# Designing an antibody Fv against a LytR/AlgR family response regulator

The target is a LytR/AlgR family response regulator transcription factor from an unclassified Flavihumibacter, possibly a single domain of it.

Target sequence: MQLHELYIRNNNRRYRVALEDILLVESSNNYCRIHTTAKKSHLVRRPLEDLADKLPAEAFIRIHKSYIIGRSHIQFFEGYNVQVNDKRLPIGRAYYNELMKSMVVF

Starting Fv, numbered sequentially along each chain: VH: QVQLQQSGPELVKPGASVKISCKASGYTITEYQISWVKQRPGEGPEWIGRIFPGYGYTSSTGKFKDKATLTADKSSNTAYIHLSSLTSEDSAVYFCARLGFYIGKNYWGQGTTLTVSS VL: DIQMTQSPASLSASVGEAVTITCRLSENVESPRAWYQQKQGKSPQLLVYRTSKLAEGVPSRFSGSGSGTQFSLKINSLQPEDFGTYYCQHHFSAVVTFGGGTKLEIK

In silico complex, binder last:
């Protein structure tokens, strides 16, 4: 059994977020917004690079200077875009090769 | 400040097992991943795998999947590598490290020398 | 797996000279690339991360560069404390790979 969760501090509370519920992480200036499957989001005062080092690369992949996505929520790729649940996200040129190489395609 | 303190040198016979510890101070190990690295004399470092103590997740390369088991004890702030079925090929220095790939902060243990000798 | 070839394997140079060490990847992938310095009997020390960013406390005589399948570490005006072994490192698809090393010796 492996418990895969993190806690986000907001004021005097620590909010539990299961890794499997994280759709994507979106960068905005010095903040990141963690979007979950329950249409909730959490604001974190950390650069995207720090989160890229904290999240397991086995479950998350950076696709853009502004986005990290949960691999289990990828629905399809089309051109330089990826569909994650109801969101269509751009794949940055610098990230395209890693993303394409990380997939088993039949 | 962040420090990783490893257990002392080990001299063991072929076929034995060994457990090397890596005690963290200056931060809580549930916050970051910890990698283990093998380095034989005269060779470059070789990455074994990593553990995410906060998530309870581990991964390792196929070469080490049956050789090394990575664990952690949150209450003692300590990560461990368990090496089994030892041979002379396992003689090396083993490092634990908190590696940052996107943020330029890395912290390494001092290394643990393992000698497997008949 | 992405193979990494570091060159040269050894290098002799005098204090005050400039040197360049190079790593080549077997495939063109965009991912974090780093350089480490290791002294005899010590653990590796990070010098450069994300190809060209200096780690905290690293002197400005060190610089990293590269694109595509090749990246390099340059040391300008070598100092006595710069002699040792240098390793490149690459992180791709959850796997960390180190180069074979370059031993930098005093001439």
């Amino acid at each position: 059994m492996q418990l895969h969760e993190l806690y986000i501090r907001n004021n005097n509370r620590r909010y539990r977020v299961a890794l499997e519920d994280i759709l994507l992480v979106e960068s905005s200036n010095n903040y990141c917004r963690i979007h979950t499957t329950a249409k909730k989001s959490h604001l974190v005062r950390r650069p995207l690079e720090d989160l890229a080092d904290k999240l397991p690369a086995e479950a998350f992949i950076r696709i853009h200077k502004s986005y990290i996505i949960g691999r289990s929520h990828i629905q399809f790729f089309e051109g330089y875009n990826v569909q994650v649940n109801d969101k269509r996200l751009p794949i940055g040129r610098a990230y395209y090769n890693e993303l394409m190489k990380s997939m088993v395609v039949f | 400040q962040v420090q990783l303190q490893q257990s002392g040198p080990e001299l063991v016979k072929p076929g034995a097992s060994v457990k090397i510890s890596c005690k963290a101070s200056g931060y809580t190990i549930t916050e970051y991943q910890i990698s283990w690295v093998k380095q034989r004399p005269g060779e470059g470092p070789e990455w074994i795998g990593r553990i995410f103590p906060g998530y309870g997740y581990t991964s390792s390369t196929g070469k080490f999947k049956d050789k090394a088991t990575l664990t952690a004890d949150k209450s003692s702030n300590t990560a461990y590598i368990h090496l089994s079925s030892l041979t002379s090929e396992d003689s090396a220095v083993y490092f634990c490290a908190r590696l940052g790939f996107y943020i330029g902060k890395n912290y390494w243990g001092q290394g643990t020398t393992l000698t497997v000798s008949s | 797996d992405i193979q990494m070839t570091q060159s040269p394997a050894s290098l002799s140079a005098s204090v005050g000279e400039a040197v360049t060490i190079t790593c080549r990847l077997s495939e063109n992938v965009e991912s974090p690339r780093a350089w480490y310095q290791q002294k005899q009997g010590k653990s590796p020390q990070l010098l450069v991360y994300r190809t060209s960013k200096l780690a905290e406390g690293v002197p400005s005589r060190f610089s990293g560069s590269g694109s595509g399948t090749q990246f390099s570490l340059k040391i300008n005006s070598l100092q006595p404390e710069d002699f040792g072994t240098y390793y490149c490192q690459h992180h791709f698809s959850a796997v960390v790979t180190f180069g074979g090393g370059t031993k930098l010796e005093i001439k």

All structures here are models, and every verdict on binding is computed from a modeled interface rather than measured.

## The helix at target Asp53 and the light-chain contacts

Round 1 tests VH Gln33→Asn in CDR-H1. Versus the running best, which is the starting design, this variant is predicted to be the weaker binder. Gln33 hydrogen-bonds to the backbone of target Asp53, and Asn, one methylene shorter, may not reach. The variant cannot be placed reliably on the target, so this remains an inference.

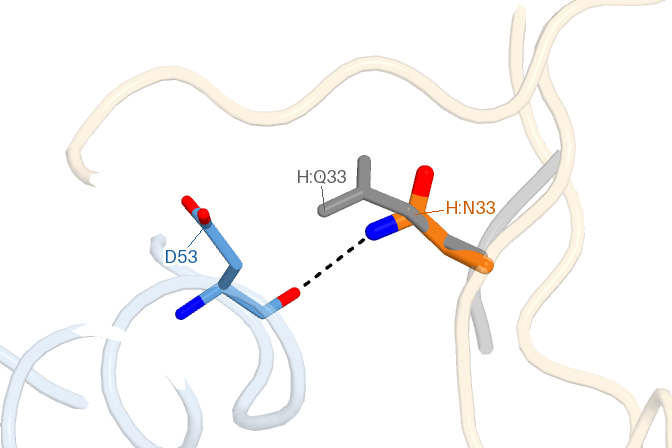
VH Gln33→Asn beside target Asp53, with the old side chain in gray, the new one in orange and target residues in blue. Each close-up shows one of several predicted models, with close polar atoms joined by dashes; some don't hold up in repeat predictions, and the text doesn't count them.

Round 2 tries VL Phe92→Trp in CDR-L3. With Trp in place, the binder is predicted to underperform the running best. Phe92 rests against target Glu98 and Lys101, on a helix. A larger ring may fit poorly there, though the model is too uncertain to show it.

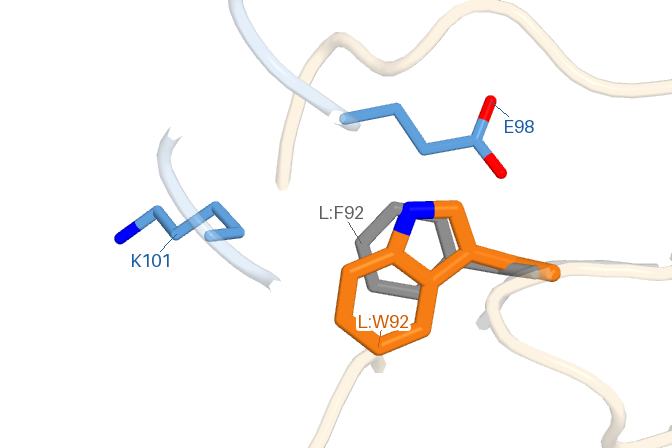
VL Phe92→Trp with target Glu98 and Lys101.

Round 3 combines VH Tyr57→Asn, Phe101→Leu and Tyr102→Gly. In comparison to the running best, this binder shows a predicted loss of affinity. In CDR-H2, Tyr57 lies against target His4. In CDR-H3, the backbones of Phe101 and Tyr102 hydrogen-bond to target Asp53, while the Tyr102 side chain covers target Glu49, Ala52 and Asp53. Removing these rings plausibly costs packing, and Gly may loosen the loop, but no dependable pose emerges and the three effects cannot be separated.

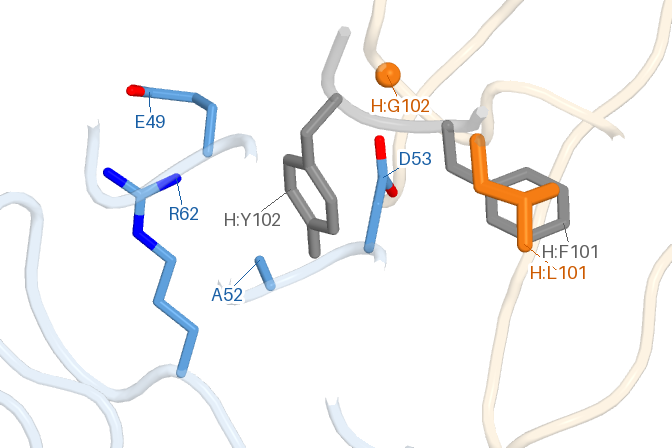
VH Tyr102→Gly and Phe101→Leu laid onto the earlier design's pose, with target Glu49, Ala52, Asp53 and Arg62.

## CDR-H2 at the target's N-terminus and Pro56 loop

As for VH Gly54→Ser in round 4, the model has the binder ending up binding worse. Gly54 only grazes target Glu5, and the variant's placement is uncertain, so contacts do not explain the result. The loop may need a backbone shape that glycine adopts most easily.

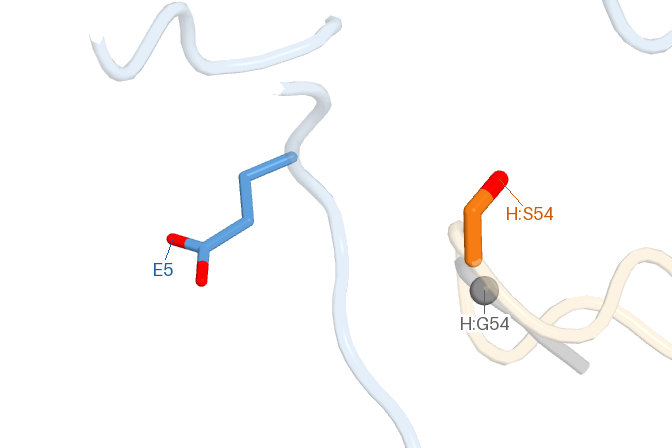
VH Gly54→Ser near target Glu5.

Once VH Tyr55→Phe is introduced in round 5, the binder is expected to be neither tighter nor weaker. Tyr55 packs against target His4, Glu5, Leu6, Leu19 and Pro56 and hydrogen-bonds to the backbone of target Lys54. The variant has no trustworthy pose, but the tie suggests that the hydroxyl is dispensable on this largely hydrophobic patch. The starting design remains the running best.

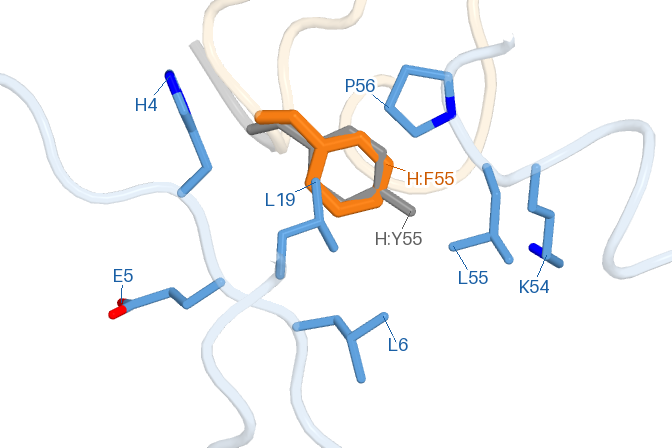
VH Tyr55→Phe among target His4, Glu5, Leu6, Leu19 and Lys54 to Pro56.

In round 6, the predicted effect of VH Phe52→Tyr is that binding gets much stronger. Tyr keeps the ring against target Pro56 and adds a hydrogen bond to the backbone of target Ala57. Loops often leave backbone groups unpaired, so a hydroxyl here plausibly anchors CDR-H2.

Other contacts shift too. VH Arg50 forms a salt bridge with target Glu58, VH Tyr57 meets target Ala59 and VH Tyr102 meets target Arg62, while VH Gln33 loses its hydrogen bond. This variant becomes the running best.

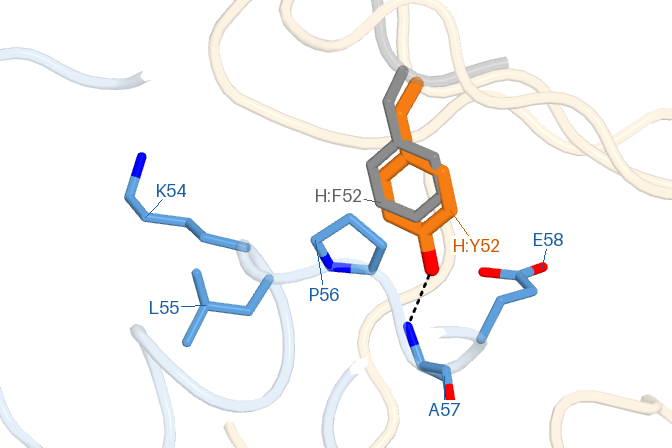
VH Phe52→Tyr beside the target segment from Lys54 to Glu58.

## The CDR3 loops

Round 7 makes VH Ile103→Thr. Versus the running best, this variant is probably the stronger binder in the model. Ile103 lies on target Glu49 and Asp50 and hydrogen-bonds to target Asp53 through its backbone. Thr preserves all this, packs against Asp53 and adds a side-chain hydrogen bond to it. A small hydroxyl-bearing residue seems to suit this acidic helix face better than pure hydrocarbon. VH Tyr32 also takes up packing on Asp53 as VH Tyr102 gives it up. Thr103 is carried forward.

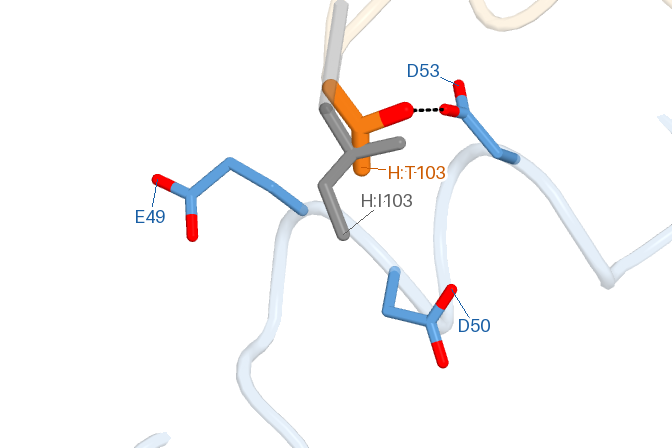
VH Ile103→Thr against target Glu49, Asp50 and Asp53.

With VL Ala94→Ile in place for round 8, the binder appears to underperform the running best in the prediction. Both side chains touch target Ala57 and Glu58, so the extra bulk finds no new partner. Elsewhere, VL Ser31 leaves target Glu98, while VH Tyr52 and Tyr102 gain packing on target Leu55 and Asp53, respectively. These mixed changes give no clear cause.

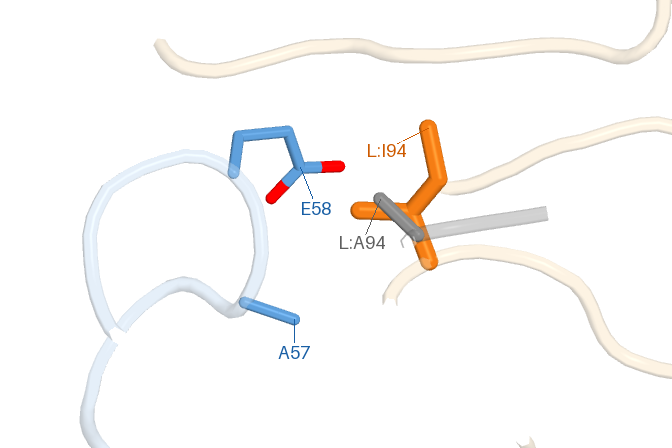
VL Ala94→Ile next to target Ala57 and Glu58.

Round 9 joins VL Phe92→Ser, Ser93→Asn and Ala94→Ile. Compared with the running best, the binder shows a loss of computed affinity. Ser92 scarcely reaches target Glu98, where Phe covered both Glu98 and Lys101, and VL Val29 and Ser31 also lose hold of that helix. Asn93 improves on the faint contacts of Ser, hydrogen-bonding to target Arg71 and, through its backbone, to Glu98. Ile94 touches the same residues as Ala. The missing ring may matter, but Ile94 is already unfavorable alone, so the blame cannot be apportioned.

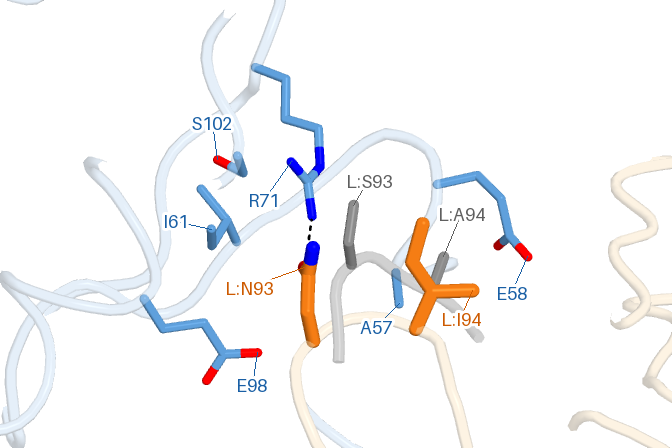
VL Ser93→Asn and Ala94→Ile with target Ala57, Glu58, Ile61, Arg71, Glu98 and Ser102.

## CDR-H1 and the wider interface

As for VH Glu31→Asp in round 10, the binder is predicted to bind about as well as before. In the running best, Glu31 only brushes target Lys54, whereas Asp31 hydrogen-bonds to it through the backbone. The charge is unchanged and the new bond brings no evident benefit, so the mutation is not kept.

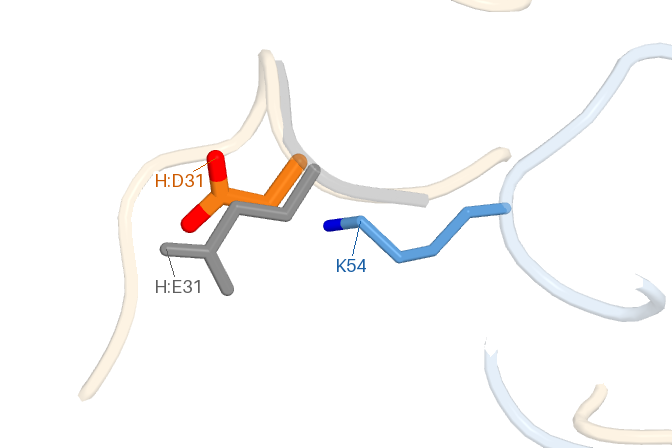
VH Glu31→Asp near target Lys54.

Once VH Glu31→Ser, Tyr52→Phe and Thr103→Ile are introduced in round 11, the binder becomes far weaker in the model. It cannot be positioned with confidence. Two of the mutations undo rounds 6 and 7, removing the hydroxyls that bond to target Ala57 and Asp53, which probably accounts for much of the drop. The effect of losing the charge near target Lys54 is not isolated.

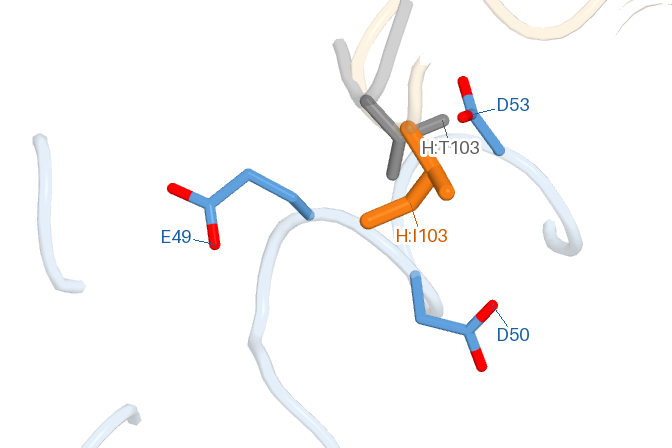
VH Thr103→Ile with target Glu49, Asp50 and Asp53.

Round 12 brings together VH Glu31→Asp, VH Tyr55→Phe and VL Ser93→Asn. Their predicted effect is that binding gets stronger. Asp31 again makes its backbone hydrogen bond to target Lys54. Phe55 keeps the backbone bond to target His4 and the packing on target Leu6, Leu19 and Pro56 that Tyr has in the running best, and adds target Glu5. Asn93 only skims target Arg71, Glu98 and Ser102. Nearby, VH Tyr52 gains a hydrogen bond to target Glu58, and VL Phe92 reaches target Ser102.

Both VH mutations were neutral singly and Asn93 has not been tested alone, so the credit belongs to the set. All three enter the running best.

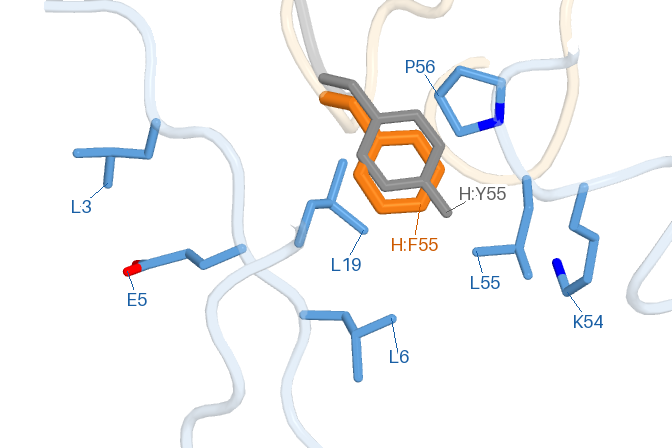
VH Tyr55→Phe among target Leu3, Glu5, Leu6, Leu19 and Lys54 to Pro56.

## Around target Pro56 to Glu58

Round 13 tries VL Ala94→Ile on this new background. Versus the running best, the variant is again predicted to be the weaker binder. Ile touches target Glu58 but no longer Ala57. VH Tyr52 loses its hydrogen bond to Glu58 and VH Tyr32 its packing on target Asp50, although VL Asn93 gains bonds to target Arg71 and Glu98. Taken with round 8, this suggests that branched bulk sits poorly against this loop.

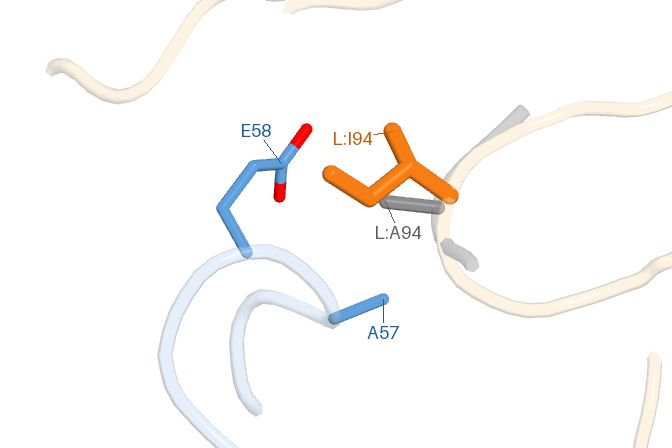
VL Ala94→Ile beside target Ala57 and Glu58.

With VH Phe55→Ile in place for round 14, the binder is expected to match the running best. Ile packs on target His4, Leu6 and Pro56, but gives up target Glu5, Leu19 and the backbone bond to His4. The patch apparently accepts aliphatic as well as aromatic cover. Phe55 stays.

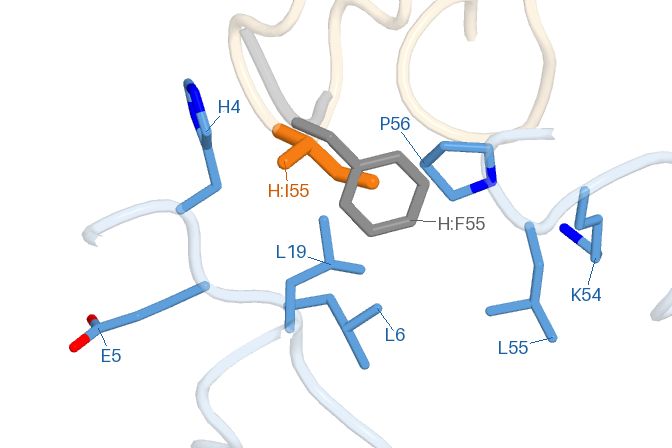
VH Phe55→Ile among target His4, Glu5, Leu6, Leu19 and Lys54 to Pro56.

Round 15 combines VH Gly54→Arg, Ser59→Gln and Thr103→Phe. In comparison to the running best, this binder shows a large predicted loss of affinity. Arg replaces the glycine near target Glu5, Gln replaces a serine that hydrogen-bonds to target Glu58, and Phe removes the hydroxyl bonded to target Asp53. All three add bulk and could crowd the interface, but without a credible pose or single variants, none can be singled out.

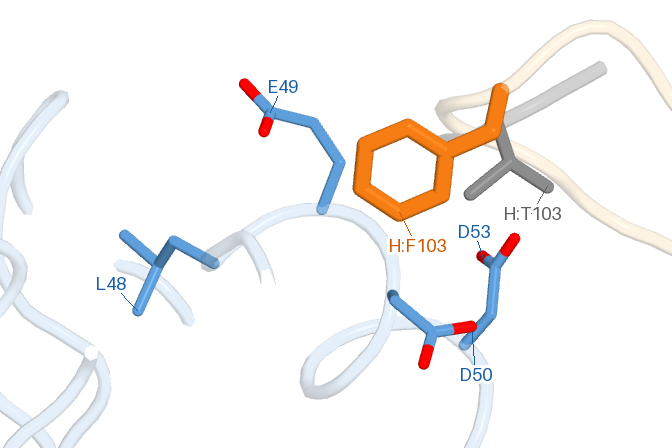
VH Thr103→Phe laid onto the earlier design's pose, with target Leu48, Glu49, Asp50 and Asp53.

## What the target wants from a binder

The best design overall comes from round 12 and carries VH Glu31→Asp, Phe52→Tyr, Tyr55→Phe and Ile103→Thr, plus VL Ser93→Asn. It is predicted to bind far better than the starting design, with moderate confidence in the modeled interface.

Its sequence: VH: QVQLQQSGPELVKPGASVKISCKASGYTITDYQISWVKQRPGEGPEWIGRIYPGFGYTSSTGKFKDKATLTADKSSNTAYIHLSSLTSEDSAVYFCARLGFYTGKNYWGQGTTLTVSS VL: DIQMTQSPASLSASVGEAVTITCRLSENVESPRAWYQQKQGKSPQLLVYRTSKLAEGVPSRFSGSGSGTQFSLKINSLQPEDFGTYYCQHHFNAVVTFGGGTKLEIK

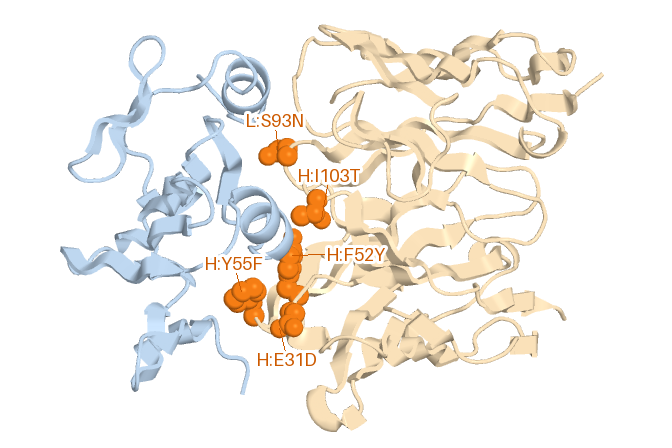
The whole final complex, with the target in pale blue, the binder in pale orange and side chains that differ from the start as orange spheres.

Above all, the predictions favor well-placed hydroxyls. VH Tyr52 packs on target Pro56 while bonding to Ala57 and Glu58. VH Thr103 bonds to target Asp53, which the backbone of VH residues 101 to 103 also holds.

They also favor hydrophobic cover for target Leu6 and Pro56 from VH position 55, where Tyr, Phe and Ile all serve, and Phe at VL 92 against the target's Glu98 helix. Either Glu or Asp suits VH 31. Salt bridges join VH Arg50 to target Glu58, VL Arg50 to target Glu49 and VL Glu27 to target Lys101, though no round mutates them.

The predictions argue against enlarging VH Gly54, VL Phe92 or VL Ala94, and against shortening VH Gln33, at least in the starting design. They also disfavor removing the rings at VH 57, 101 and 102 together, or giving up the hydroxyl at VH 52 or 103.